# Shaping a small binder against a thioesterase domain

A large, flat phenylalanine sits on one strand of this target, with a leucine and an arginine close by. The target is a bacterial thioesterase domain-containing protein, and the binder was a 69-residue miniprotein. Every structure and every effect on binding described here came from computation, not measurement.

Target sequence: MNDTSVPEGFKPIKRLAAFMEMLGPIYVKTVGKSHIVALRIDEKHLNIAGIAHGGMLVTLADSALGINLSYHDEPPRRLVTVNLSTDFLQPAKLGDWIEAHVTVQRMGIHLAFASCNLMCGTKHVLRASGVFAVLQAGSTIPSKERFDG

Starting binder: SYSEDDIIAMALLKMDFDDLTDEDYDRVDKYLLKKNSGYIAYYQELFDEMEDEFDDDDDNDIDNINLLF

This is the structural model for those sequences.
Amino acid sequence: MNDTSVPEGFKPIKRLAAFMEMLGPIYVKTVGKSHIVALRIDEKHLNIAGIAHGGMLVTLADSALGINLSYHDEPPRRLVTVNLSTDFLQPAKLGDWIEAHVTVQRMGIHLAFASCNLMCGTKHVLRASGVFAVLQAGSTIPSKERFDG
Amino acid sequence: SYSEDDIIAMALLKMDFDDLTDEDYDRVDKYLLKKNSGYIAYYQELFDEMEDEFDDDDDNDIDNINLLF
């Protein structure tokens, strides 16, 4: 029987795109300027060995990085993942409550940098490093000539 | 001082990142924006089209995140 309890302060994300909905529910708790993104490991998240699928953990890390970078300033920025490096440290098991804790390192005009730790209590499940491209608001598109070098 | 390859690796892997200067990050920016230019441009164009169809009030609510890849 999966544990359905949700720790205090976590609220489910109401509108998820189809892929993330399949992994959901996904929760967020805002503490000051930080947004802790979390989920509970369910049977649908397991690999054939019966532990959390590595790719699913990477997806959680990517989402947490993007949320924290997007909402770092107002108005929220639109981002796309450009690079994601991960280290798998300890397994996550059925019923584990996994929290993604993000540190924003740099908010540039064009690129944003952050790191993330996936934790179950004191267990360090995964470490990720992300680089995101900041999409420009409105109708102006950057000249492709600047990127042709 | 660090080579350009080392600076890029440090930024991507978050190793010794406190040693990187703003000038070092300018090199990282140039490298990644060039390397990933097609991918970024594609999403920029797609995103501009999608933004015309979204309600701005919903887009600012953290409970309604749907733009990450």

That phenylalanine, the target's F113, lay against binder residues K14, Y25 and V28. The binder's second helix continued across target L111, V82, V80 and L135, and its acidic tail reached toward target R78, Y71 and R15. Each variant was compared with the reference, meaning the best design so far. Mutations always refer to the binder.

## The first helix and the tail

K14->M/L67->F scored level with the reference. At the end of the first helix, K14 had rested on target Q105, F113, A114 and S129, hydrogen-bonding to S129 and the G130 backbone. Methionine kept similar packing without those bonds, so they may have contributed little. In the tail, L67 had only grazed target R78, and phenylalanine found no lasting partner. Neither mutation was kept.

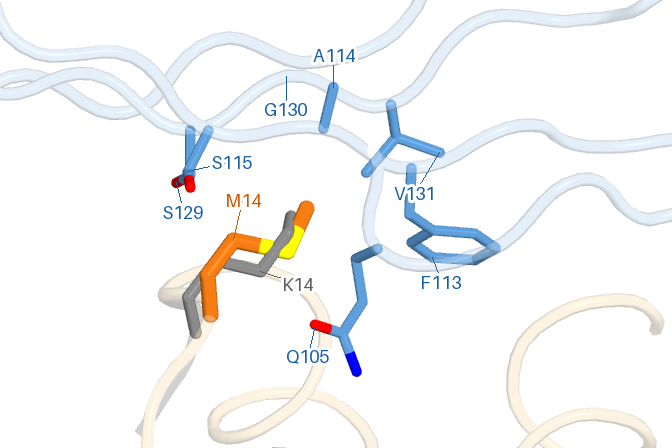
K14->M near target Q105, F113 and S129, with the old side chain gray, the new one orange and target residues blue. Here and below, any dashes link polar atoms that lie close in one sampled model; the text counts only contacts that most of the models share.

N66->F left predicted affinity essentially unchanged. The tail asparagine had brushed target R15, whereas the ring settled against it. However, binder D58 and D59 lost their salt bridges to target R15 and R78, which perhaps offset the gain.

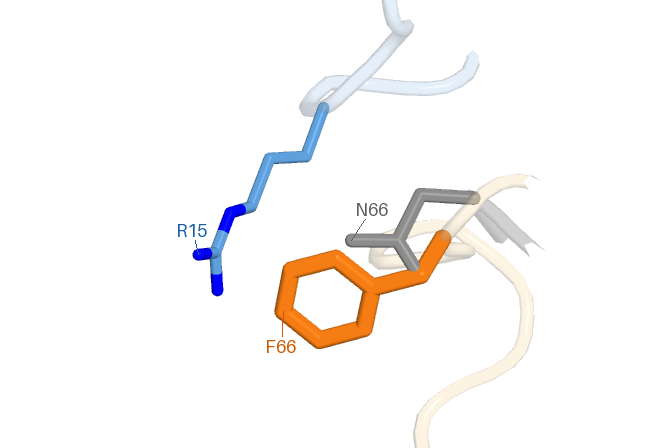
N66->F beside target R15.

I62->L performed about as well as the reference in silico. Isoleucine in this tail position had touched target H35, I67 and Y71, and leucine held on to H35 and Y71. The spot apparently accepted either shape of hydrophobic side chain. The starting design remained the reference.

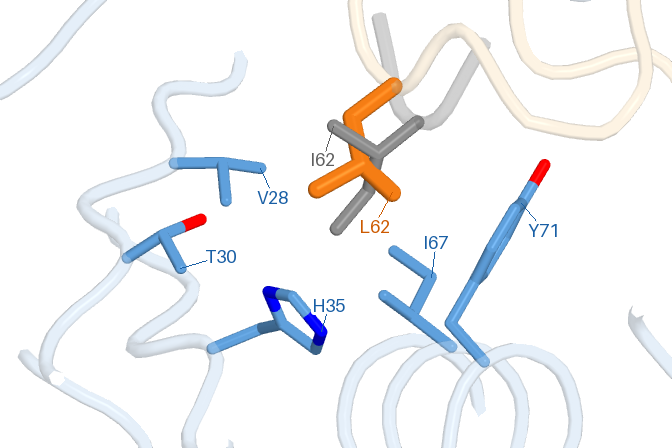
I62->L with target H35, I67 and Y71.

## The second helix at the target's strands

With D29->E, predicted affinity increased greatly. Both acids lay against target L111, so the local contacts did not explain the gain. The visible changes were around the first helix. Binder L13 replaced L12 against target N83, and L12 lost its backbone hydrogen bond to S129. Binder K14 left target Q105, while binder F17 came to rest on F113 and S129.

Glutamate is one methylene longer than aspartate and generally suits helices better. It may have steadied the second helix and favored an arrangement that brought the two phenylalanines together, though that is an inference. This variant became the reference.

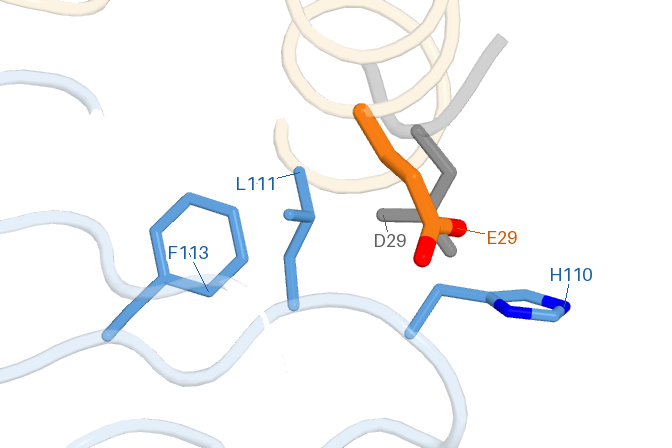
D29->E with target H110, L111 and F113.

## The tail along the target's helix

I65->V scored on a par with the new reference. Isoleucine had reached target I13 and I67, but the shorter valine reached only I13. Binder L67 picked up the contact with target I67, possibly compensating.

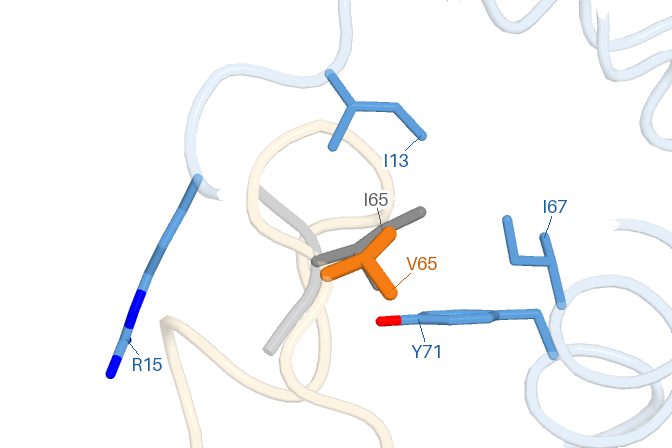
I65->V near target I13 and I67.

N60->R made no appreciable difference to predicted affinity. Asparagine had leaned on target P76, while arginine only skimmed P76 and Y71. Binder D59 gained a salt bridge to target R78, and binder F54 lost contact with it. The tail seemed to trade partners without a net benefit, and both variants were set aside.

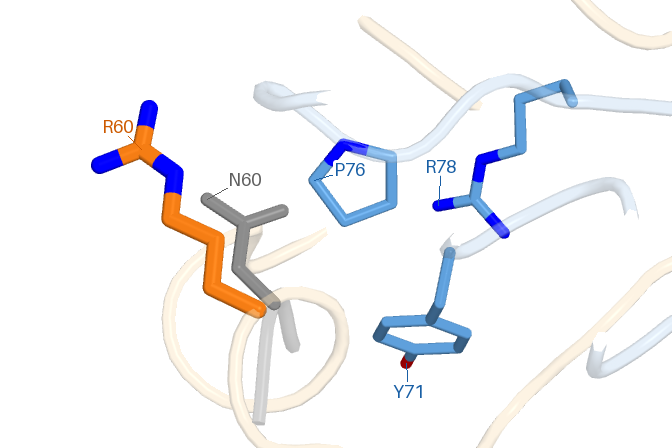
N60->R near target Y71, P76 and R78.

## The edges of the interface

E45->D matched the reference in silico. Neither acid at this position on the second helix had a stable target contact. The same pair of side chains that mattered at position 29 was interchangeable here.

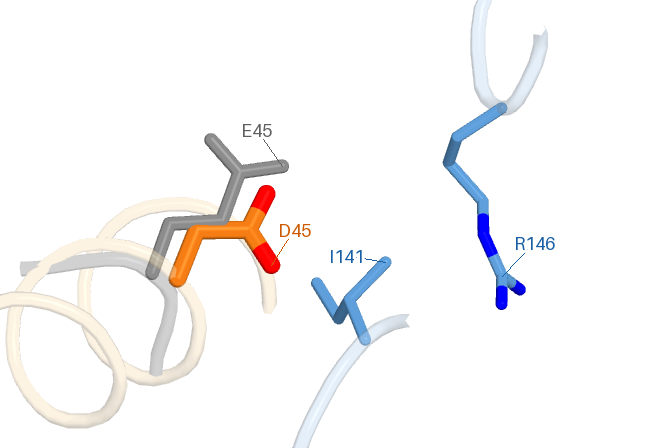
E45->D with target I141 and R146.

For M15->L, predicted affinity held steady. Methionine, in the loop after the first helix, had hardly touched target S129. Leucine hydrogen-bonded to it through the backbone, a bond that needs no particular side chain. Binder D16 gained a salt bridge to target R127, but binder D26 lost one to R106.

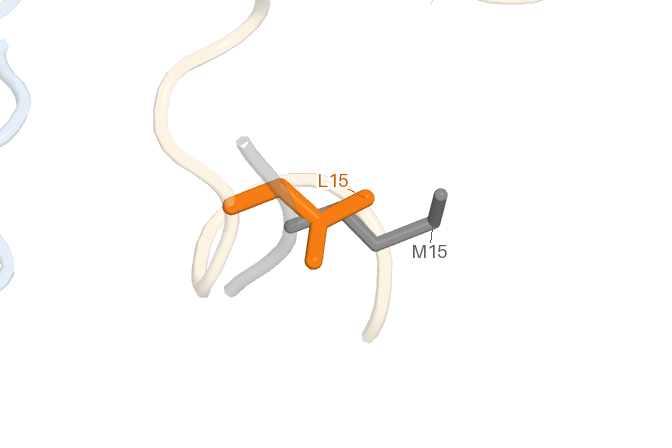
M15->L, with no target residue near enough to be drawn.

D48->S scored much like the reference. Late in the second helix, aspartate had only brushed target Q136 and G138. Serine formed a hydrogen bond to the G138 backbone, but such a bond at an edge may do little more than replace one with water.

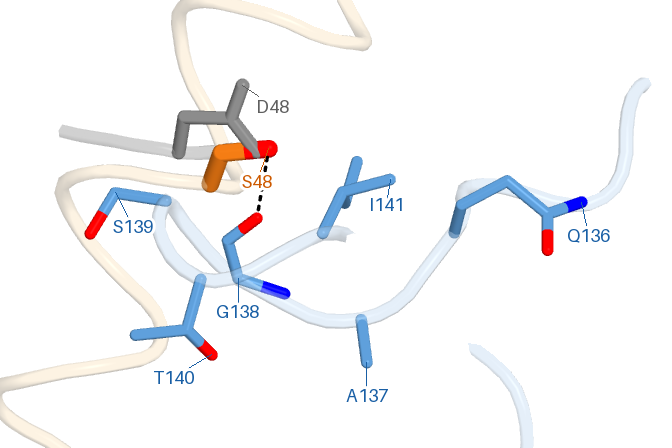
D48->S near target Q136 and G138.

D18->T/S37->Y neither outperformed nor underperformed the reference in silico. In the loop, threonine lost aspartate's hydrogen bond to target Q105. On the second helix, where serine had no regular partner, tyrosine met I141, S143 and K144 near the target's C terminus. The effects may have canceled, or both may have been small. The reference still carried only D29->E.

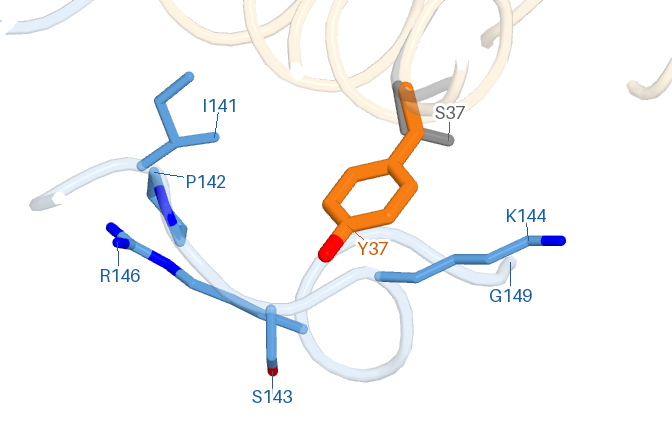
S37->Y with target I141, S143 and K144.

## The hydrophobic patch beneath the tail

Y43->A/N64->Y scored clearly above the reference. On the second helix, Y43 had covered target V80 and L135, and alanine retained only V80. In the tail, N64 had lain against target R15. Its replacement nestled among target I13, L16, M20, S63 and I67 and hydrogen-bonded to S63. Tyrosine suits such a patch, offering a ring to the hydrophobic residues and a hydroxyl to the serine.

The pose also shifted. Binder L32 reached target V82, binder F47 reached A137, and binder D61 formed a salt bridge with target K14, while some earlier tail contacts disappeared. The new tyrosine may have anchored the tail, and the alanine may have let the helix resettle. Neither was tested alone, so the credit belongs to the pair. Both were carried forward.

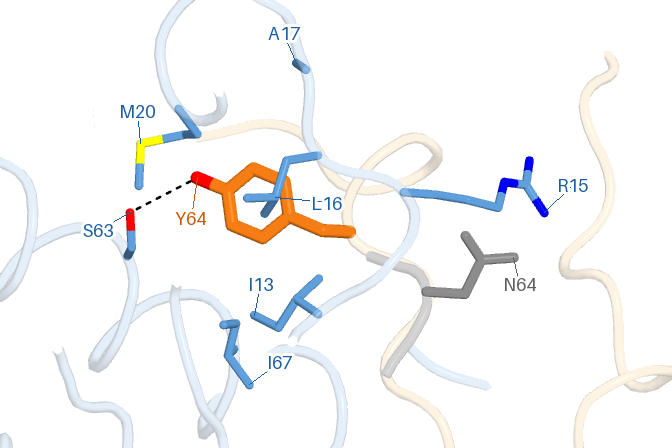
N64->Y with target I13, L16, M20, S63 and I67, the old binder laid onto the new pose.

## The far end of the second helix

F47->Y/N66->F brought no real change in predicted affinity. F47 had lain across target R78, L135, Q136 and A137, and tyrosine kept all but A137. In the tail, F66 preserved a backbone hydrogen bond to target R78 and added packing against R15. As before, a ring at position 66 brought no evident benefit.

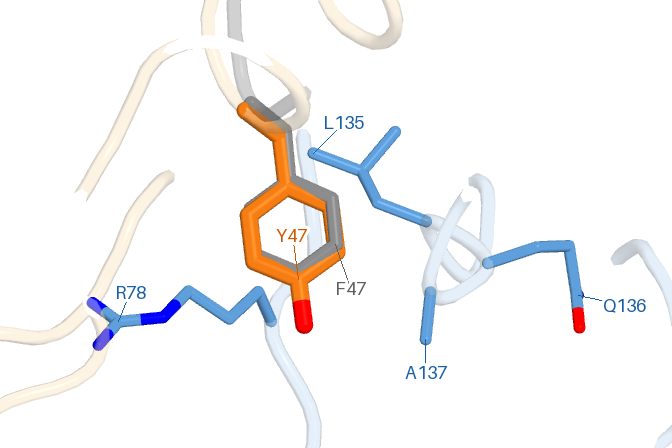
F47->Y, from the variant with N66->F, beside target R78, L135, Q136 and A137.

Alone, F47->Y scored even with the reference. It kept all of phenylalanine's partners, suggesting that the added hydroxyl fitted but had no useful work to do.

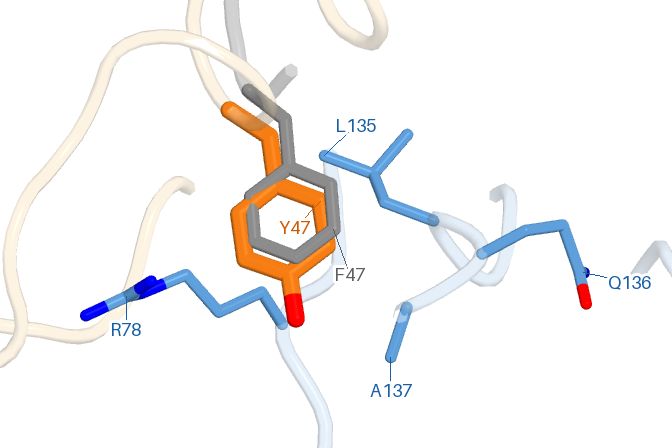
F47->Y alone, with target R78, L135, Q136 and A137.

F47->Y/D58->E was likewise comparable to the reference in silico. Tyrosine again kept those partners. In the tail, D58 had just grazed target K14, glutamate made no persistent contact, and binder D61 lost its salt bridge to that lysine. The bridge therefore looked dispensable.

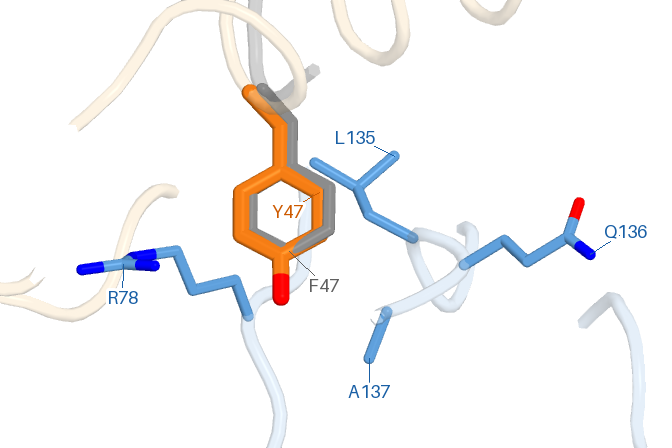
F47->Y, from the variant with D58->E, near target R78, L135, Q136 and A137.

Predicted affinity stayed about the same with F47->V. Valine gave up target Q136 and A137 but held R78 and L135, and binder A43 now touched L135 too. Since phenylalanine, tyrosine and valine all served, modest nonpolar coverage seemed sufficient. Position 47 remained phenylalanine.

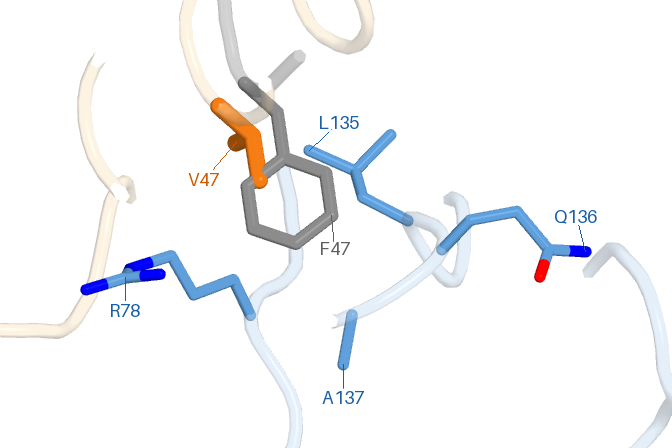
F47->V with target R78, L135, Q136 and A137.

## The tail beside the target's N-terminal loop

D61->S/I65->V scored alongside the reference. Serine gave up the salt bridge to target K14 and only brushed Y71. Valine lost the backbone hydrogen bond that I65 had made with target R15, but lay against both R15 and L16. This stretch again seemed tolerant, and the mutations were not kept.

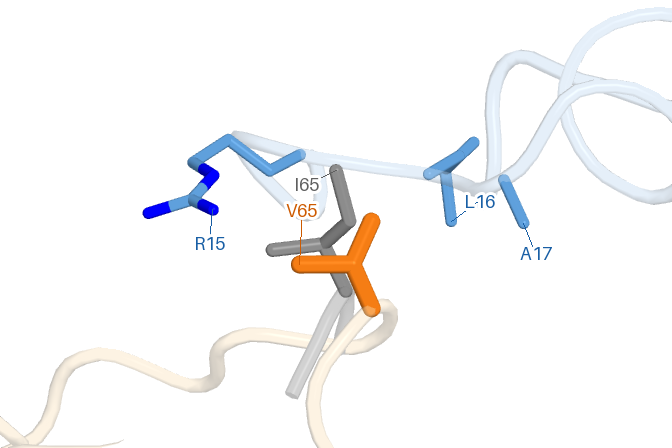
I65->V with target R15, L16 and A17.

## The whole interface

The best design carried D29->E/Y43->A/N64->Y. It far outperformed the starting binder in silico, and its interface was predicted with confidence.

Final binder: SYSEDDIIAMALLKMDFDDLTDEDYDRVEKYLLKKNSGYIAYAQELFDEMEDEFDDDDDNDIDYINLLF

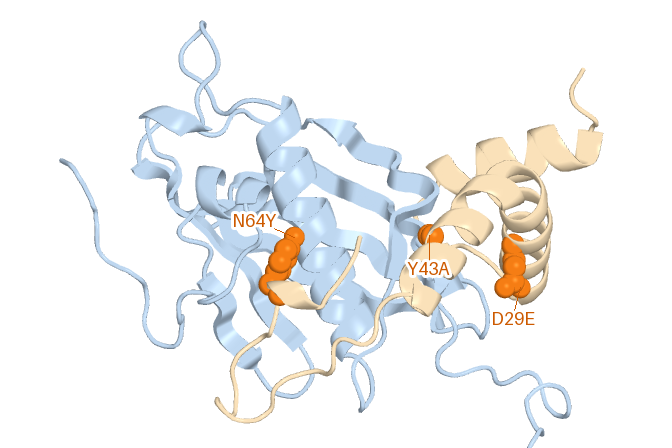
The final complex, with the target pale blue, the binder pale orange and the side chains that differ from the start as orange spheres.

The predictions favored a binder that covered two regions. On the target's strands, binder F17, Y25 and V28 surrounded F113, L32 and L33 covered L111, and I40 lay on V82 and A133. These positions appeared to call for aromatic or aliphatic side chains, although they were never varied. Position 29 favored glutamate over aspartate, and position 47 accepted either a ring or valine against target L135.

In the second region, the predictions favored tyrosine at binder position 64, among target I13, L16, M20, S63 and I67, paired with alanine at position 43. Hydrophobic I62, L67 and F69 completed the tail's contact with the target's helix.

No variant scored clearly below its reference, so the evidence on what to avoid is limited. The predictions argued against returning to aspartate at 29 or to the original pair at 43 and 64. They also gave little reason to chase peripheral salt bridges, isolated hydrogen bonds or extra rings at the rim, all of which came and went with little change in predicted affinity.